# Substitutions in a minibinder against a helix-turn-helix protein

The target is a helix-turn-helix type 11 domain-containing protein from Bacteroidia.

Target sequence: MKMVDVLERMEESIHQASTGAPDEFARRLGISTRTLYNYLHFLRDRGAPILYSRARETYYYEFPGKMMIKFEPE

Starting binder sequence: SFESKLSDKQLNSFLNAAQNAIAEAFKEEVENGRIDTPEARALYEKFFGSGEKPSPEEAEEFTEEFHAIEAAQEAQ

Co-folded model of the target and the binder:
Amino acid sequence: MKMVDVLERMEESIHQASTGAPDEFARRLGISTRTLYNYLHFLRDRGAPILYSRARETYYYEFPGKMMIKFEPE
Amino acid sequence: SFESKLSDKQLNSFLNAAQNAIAEAFKEEVENGRIDTPEARALYEKFFGSGEKPSPEEAEEFTEEFHAIEAAQEAQ
Repeated sequence: MKMVDVLERMEESIHQASTGAPDEFARRLGISTRTLYNYLHFLRDRGAPILYSRARETYYYEFPGKMMIKFEPE
Repeated sequence: SFESKLSDKQLNSFLNAAQNAIAEAFKEEVENGRIDTPEARALYEKFFGSGEKPSPEEAEEFTEEFHAIEAAQEAQ
């Protein structure tokens, strides 16, 4: 699976708040949990307001938006 | 999707930035001893052994090899 496919699936899953816990999210993407954290760091550096809810077991965006070259609020 | 919102040039720039971020994280992890497998050391030597920054084409090749190694290790 190419990097663009991984990043697109990550963005969509986070946007839908349907990722699962970190190990499950990484497994679904076909990457290690370490690599998942590196991708999350990259997206956060680009302004994505990614939080994790332990109660919901999901990553989600703190406020609405979508990834382009840089995260932009709607 | 990313593709529906970006020109080809913008998409390539975004992907190259992501590839570089992954490559830099890997480079640091090997240099700090967090990763010390034969596969990781060989990949490090191939792409970082010269001390020069990988070109955009080399960063793409690195990411493909890196993900292949991870996929094989995750399959166990």

Every structure and binding outcome here comes from computational prediction, not from measurement.

## Glu74→Leu

Is Glu74→Leu, in the binder's third helix, an upgrade?

Prediction: Yes, a large upgrade. The starting design cannot be placed reliably on the target, whereas the mutant settles with Leu74 against target Gly30 and Ile31. Leucine probably suits this spot because it can cover nonpolar surface without the cost of burying a charge. This mutant becomes the baseline.

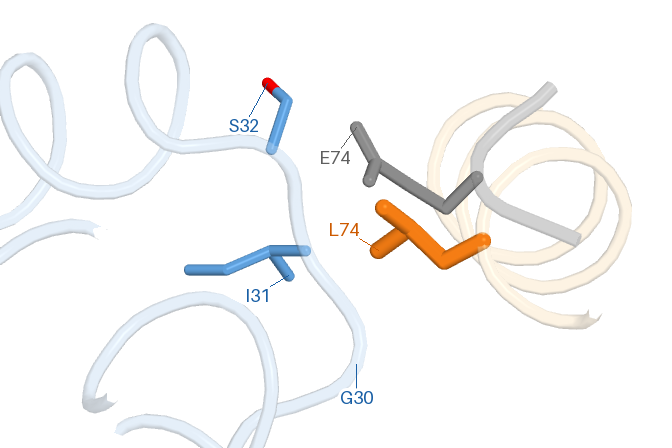
Binder Glu74→Leu, with the old side chain in gray, the new one in orange, and target Gly30, Ile31 and Ser32 in blue. Throughout, dashed lines are the polar contacts of just the one model drawn; only those that persist from model to model count as bonds in the text.

## Phe14→Trp

Does Phe14→Trp, in the first helix, leave the binder's affinity intact?

Prediction: No, computed affinity drops. Phe14 lies against target Phe42, Arg46, Met67 and Ile69. Tryptophan keeps Phe42 and Ile69 but exchanges the others for Leu7 and Phe71. The larger ring may fit this mostly hydrophobic patch less comfortably, and the baseline keeps phenylalanine.

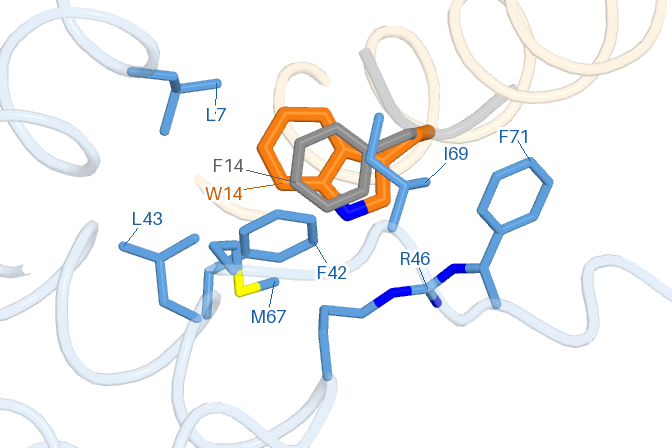
Binder Phe14→Trp among target Leu7, Phe42, Arg46, Met67, Ile69 and Phe71.

## Ala21→Ile

Is the Ala21→Ile mutant, in the binder's first helix, worth pursuing for binding?

Prediction: No, it is expected to bind worse. Either side chain touches target Phe42. Elsewhere, binder Phe14 gains target Leu7, but binder Ile22 loses target Met3 and Asn38. Added bulk at position 21 may keep its neighbor from seating properly.

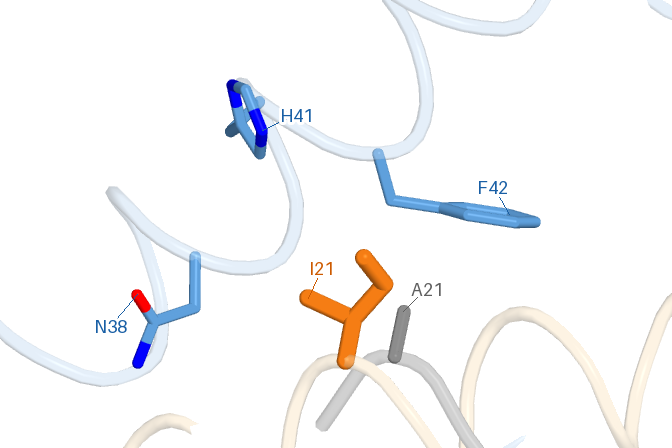
Binder Ala21→Ile beside target Asn38, His41 and Phe42.

## Ala25→Arg

How would Ala25→Arg, in the binder's first helix, change the interaction with the target?

Prediction: It would weaken the modelled interaction. Arginine rests on target Asn38 as alanine does and finds no new partner, although binder His67 gains contact with target Val6 and a hydrogen bond to the target's Met1 backbone. A long, positive side chain may be unwelcome near target Arg34.

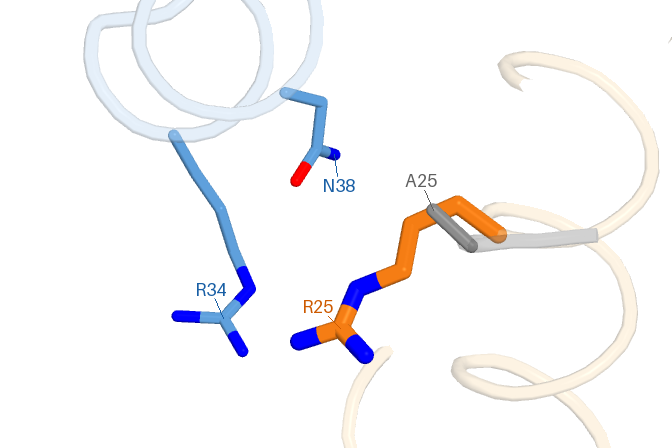
Binder Ala25→Arg with target Arg34 and Asn38.

## Gln19→His

Is Gln19→His, in the binder's first helix, likely to hurt the interaction?

Prediction: Yes, it is expected to hurt. Glutamine and histidine both lie against target Met3, so the contacts do not explain the loss. Gln19 stays.

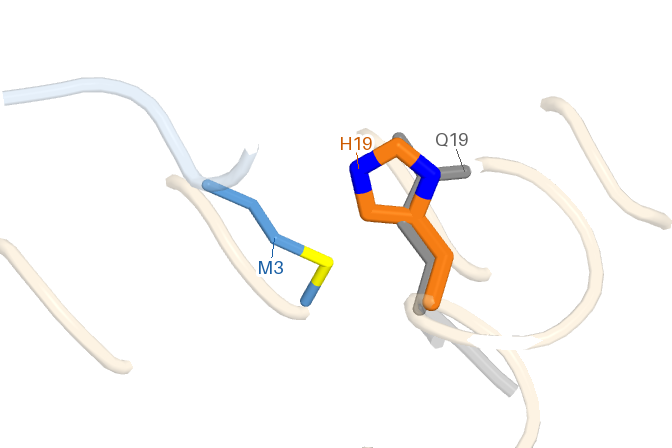
Binder Gln19→His next to target Met3.

## Ala25→Lys

What is the net effect on binding when the baseline takes Ala25→Lys?

Prediction: A net loss in computed binding. Like arginine, lysine keeps the contact with target Asn38, while binder His67 picks up target Val6 and the Met1 backbone. Both substitutions bring length and positive charge near target Arg34, so either property could be responsible.

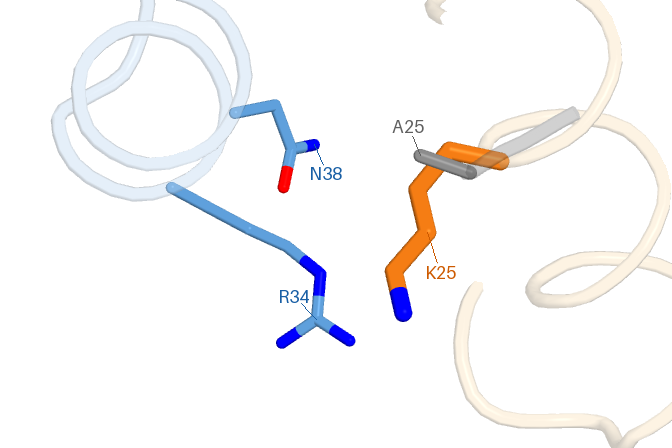
Binder Ala25→Lys with target Arg34 and Asn38.

## His67→Arg

Is His67→Arg, in the binder's third helix, an upgrade?

Prediction: No, a large downgrade. His67 nestles against target Met3 and Tyr39 and hydrogen-bonds to that tyrosine. With arginine, no reliable arrangement of the complex emerges. A long, charged chain probably cannot reproduce the packing and hydrogen-bond geometry of the compact ring.

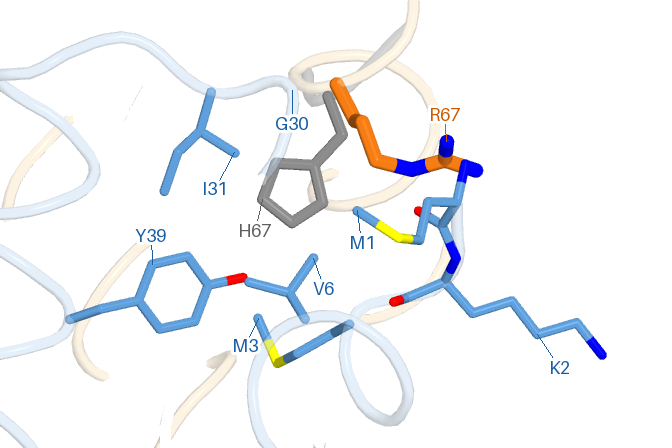
Binder His67→Arg, overlaid on the baseline's pose, near target Met1, Met3, Val6, Ile31 and Tyr39.

## Glu29→Trp

Does Glu29→Trp, in the first helix, leave the binder's affinity intact?

Prediction: No, predicted affinity drops sharply. Glu29 lies along target Arg34 and forms a salt bridge with it, while the mutant has no dependable position on the target. Tryptophan removes the negative charge and adds a bulky ring, and either change could contribute.

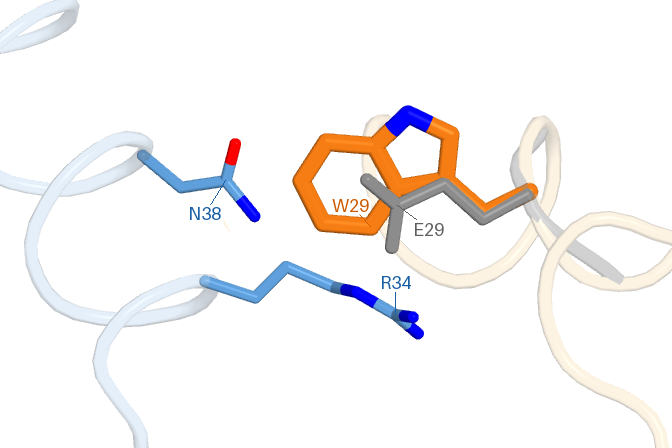
Binder Glu29→Trp, overlaid on the baseline's pose, with target Arg34 and Asn38.

## Glu70→Asp

Is the Glu70→Asp mutant, in the binder's third helix, worth pursuing for binding?

Prediction: No, it is modelled to bind worse. Both acids touch target Ser32 and hydrogen-bond to its backbone, its side chain and target Thr35. Aspartate also leans on Thr35, and binder His67 gains a hydrogen bond to the target's Met1 backbone. These contacts offer no clear reason why the shorter acid fares worse.

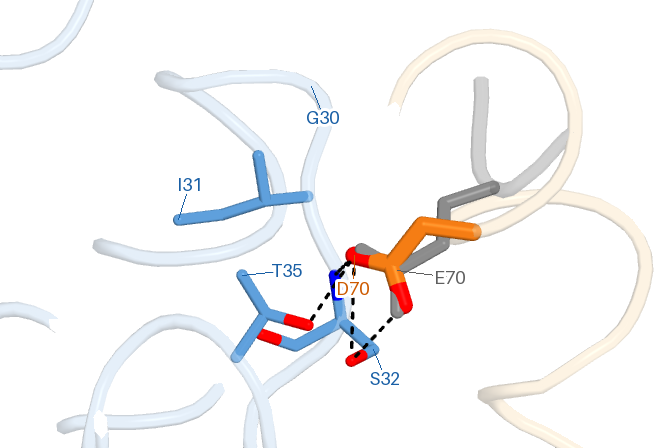
Binder Glu70→Asp beside target Gly30, Ile31, Ser32 and Thr35.

## Phe14→Leu

How would the binder substitution Phe14→Leu change the interaction?

Prediction: It is expected to weaken it. Leucine retains target Phe42, Arg46 and Ile69 but no longer reaches Met67, and binder Glu70 loses its packing against target Ser32. Since tryptophan also falls short, this patch seems to need a particular size and shape as well as hydrophobicity.

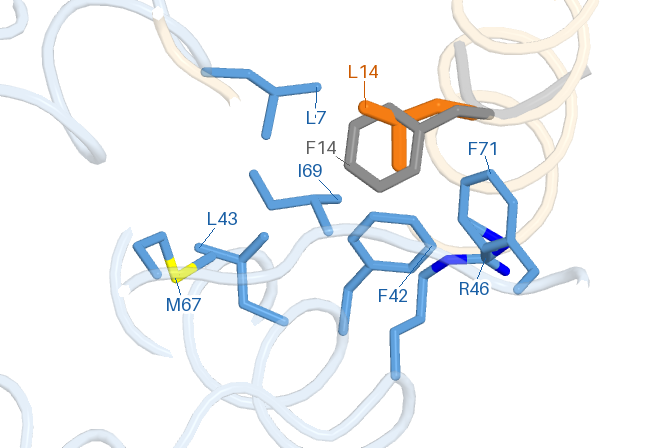
Binder Phe14→Leu among target Phe42, Arg46, Met67 and Ile69.

## Glu3→Leu

Is Glu3→Leu, in the binder's N-terminal loop, likely to hurt the interaction?

Prediction: No, it is expected to help greatly. Glu3 has no consistent partner, whereas leucine sits against target Leu7 and Glu8. Binder Phe14 also gains target Leu7, and binder His67 hydrogen-bonds to the target's Met1 backbone. Leucine plausibly extends the hydrophobic interface while removing a negative charge near target Glu8. The baseline now carries Glu3→Leu + Glu74→Leu.

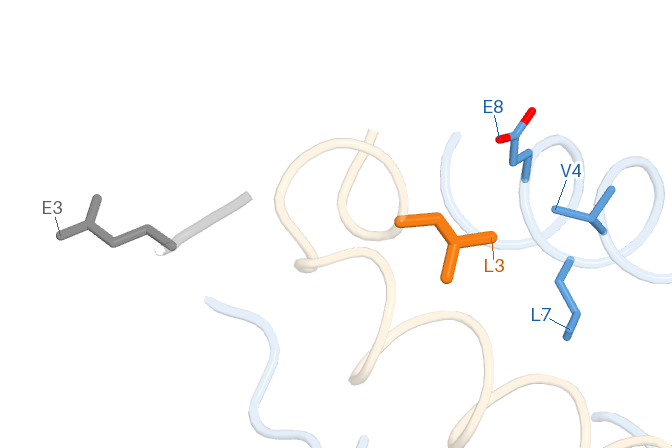
Binder Glu3→Leu, with the earlier binder overlaid on the mutant's pose, near target Val4, Leu7 and Glu8.

## Ile22→Thr

What is the net effect on binding of Ile22→Thr in the baseline's first helix?

Prediction: A large net loss in computed binding. Ile22 fits against target Met3, Asn38 and Tyr39, but threonine only grazes Met3 and Tyr39. Target Asn38 also loses its contact with binder Ala25 and its hydrogen bond with binder Glu29. The smaller, more polar side chain probably underfills the site and loosens this stretch of the interface.

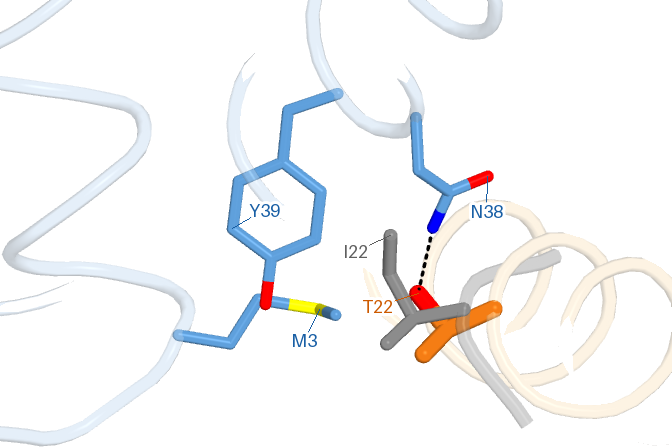
Binder Ile22→Thr with target Met3, Asn38 and Tyr39.

## Ile22→Lys

Is Ile22→Lys an upgrade for the binder?

Prediction: No, a severe downgrade. Where isoleucine engages target Met3, Asn38 and Tyr39, lysine leaves the binder's placement uncertain. Burying a charge here is likely to be costly. Together with the threonine result, this suggests a need for nonpolar bulk.

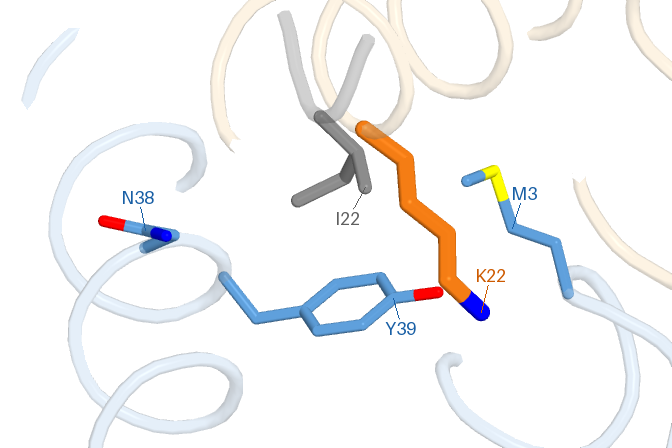
Binder Ile22→Lys, overlaid on the baseline's pose, with target Met3, Asn38 and Tyr39.

## His67→Phe

Does His67→Phe leave the binder's affinity intact?

Prediction: No, modelled affinity falls steeply. Phenylalanine still touches target Met3 and Tyr39 and adds Ile31, but it cannot make histidine's hydrogen bonds to Tyr39 and the Met1 backbone. Binder Phe14 and Glu70 lose packing against target Leu7 and Ser32, respectively, and binder Glu29 loses its hydrogen bond to target Asn38. Given the arginine result, the site appears to need both a compact ring and hydrogen bonding.

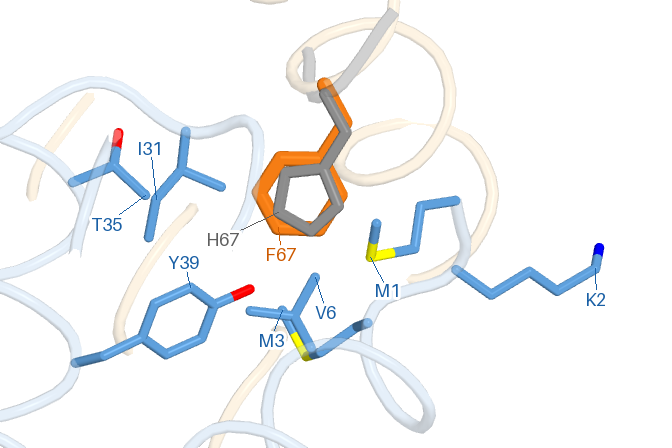
Binder His67→Phe among target Met1, Met3, Ile31 and Tyr39.

## Phe66→Leu

Is the Phe66→Leu mutant, in the binder's third helix, worth pursuing for binding?

Prediction: Yes, it is expected to bind better. Phe66 presses on target Thr35, which leucine only brushes. Neighboring binder His67 gains target Val6 and Ile31 while giving up its packing against Tyr39, and binder Glu70 also reaches Ile31. The smaller side chain may let the helix settle more favorably. Phe66→Leu joins the baseline.

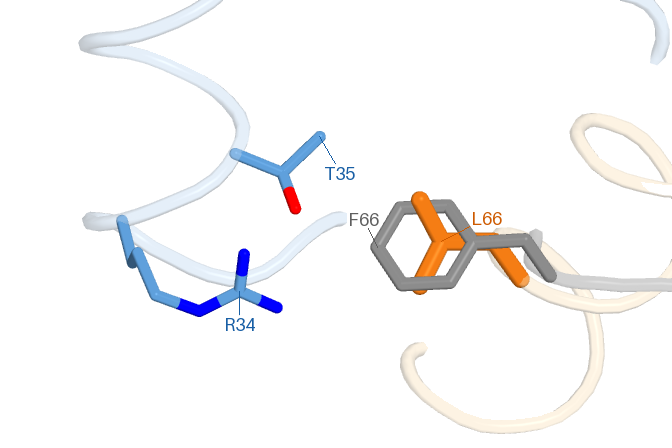
Binder Phe66→Leu beside target Arg34 and Thr35.

## Phe2→Val

How would Phe2→Val, in the binder's N-terminal loop, change the interaction?

Prediction: It would leave computed binding about the same. Valine keeps target Glu11 and Ile69 but loses Met67 and Phe71, while a backbone hydrogen bond appears between binder Ala71 and target Gly30. These changes may offset each other, or the ring may contribute little. The baseline keeps Phe2.

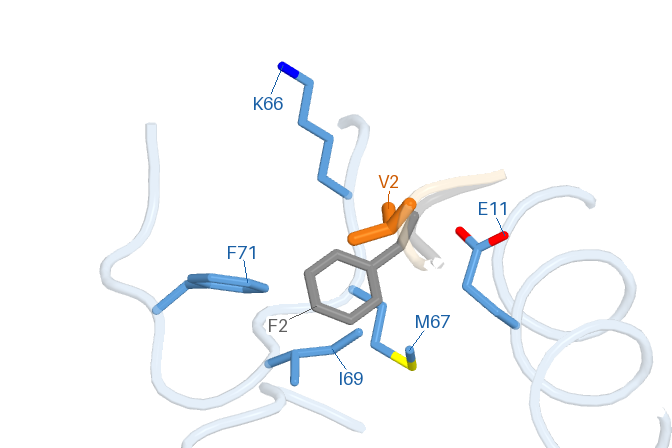
Binder Phe2→Val near target Glu11, Met67, Ile69 and Phe71.

## Phe14→His

Is the binder substitution Phe14→His likely to hurt the interaction?

Prediction: Yes, it is expected to hurt. In the current baseline, Phe14 touches target Leu7, Phe42, Ile69 and Phe71, and histidine retains only Phe71. Its smaller, more polar ring is probably a poor match for this hydrophobic cluster.

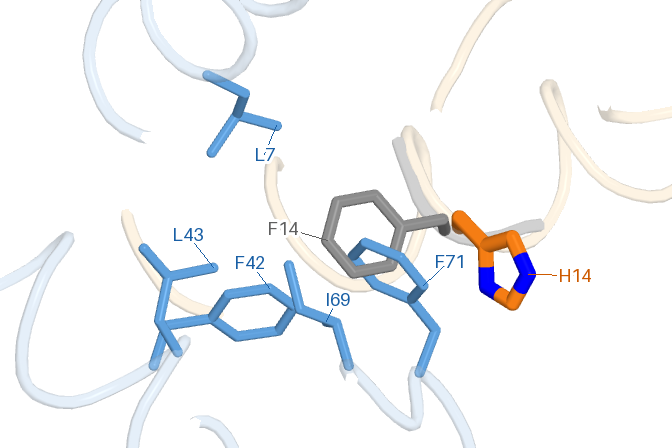
Binder Phe14→His among target Leu7, Phe42, Ile69 and Phe71.

## Leu6→Phe

What is the net effect on binding of Leu6→Phe in the baseline's N-terminal loop?

Prediction: Essentially no net effect on modelled binding. Both side chains meet target Phe71. Binder Ser1 gains target Glu8, while binder Leu3 and Phe14 lose target Leu7. The larger ring seems to redistribute contacts without benefit, and Leu6 stays.

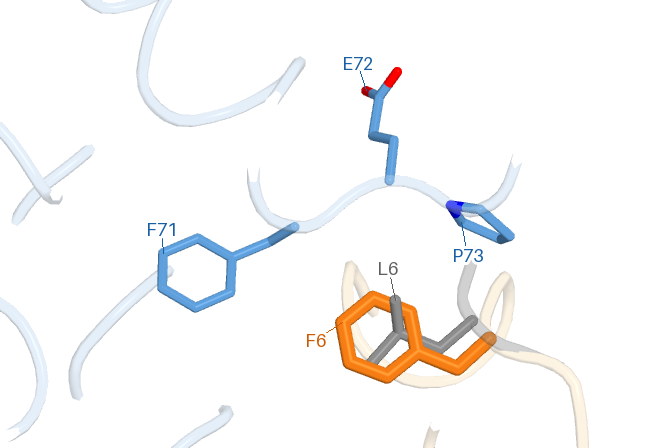
Binder Leu6→Phe beside target Phe71, Glu72 and Pro73.

## Glu3→Leu + Phe66→Leu + Glu74→Leu

The best design of the series carries these three substitutions. Its interface is modelled with confidence, and it is predicted to bind far better than the starting design.

Final binder sequence: SFLSKLSDKQLNSFLNAAQNAIAEAFKEEVENGRIDTPEARALYEKFFGSGEKPSPEEAEEFTEELHAIEAAQLAQ

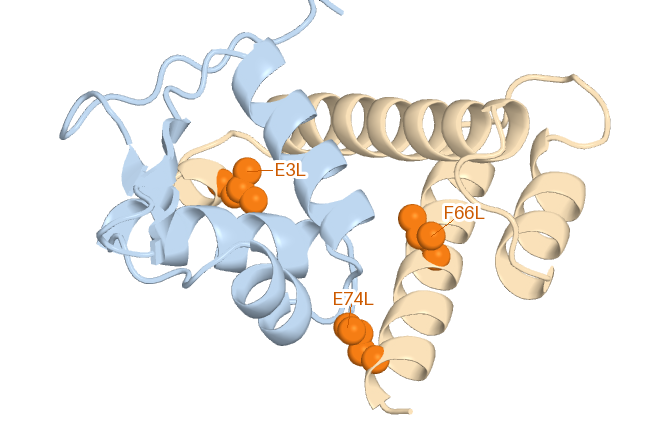
The final complex, with the target in pale blue, the binder in pale orange, and binder Leu3, Leu66 and Leu74 as orange spheres.

## What this target wants from a binder

The predictions favor nonpolar side chains of suitable size at several binder positions: Leu3 against target Leu7 and Glu8, Leu74 against target Gly30 and Ile31, and Ile22 against target Met3, Asn38 and Tyr39. At binder position 14, facing target Leu7, Phe42, Ile69 and Phe71, phenylalanine is preferred to tryptophan, leucine and histidine.

They also favor keeping specific polar partners. Binder His67 hydrogen-bonds to target Tyr39 and the Met1 backbone, binder Glu29 pairs with target Arg34, and binder Glu70 hydrogen-bonds to target Ser32 and Thr35. Glutamine is preferred to histidine at binder position 19.

Less bulk is favored at binder positions 21 and 25, where alanine does best among the residues tried, and at 66, where leucine beats phenylalanine. Loop positions 2 and 6 tolerate the hydrophobic swaps tested. The predictions argue against glutamate at binder positions 3 and 74, polar or charged residues at 22, long positive side chains at 25, tryptophan at 29, arginine or phenylalanine at 67, and a shorter acid at 70.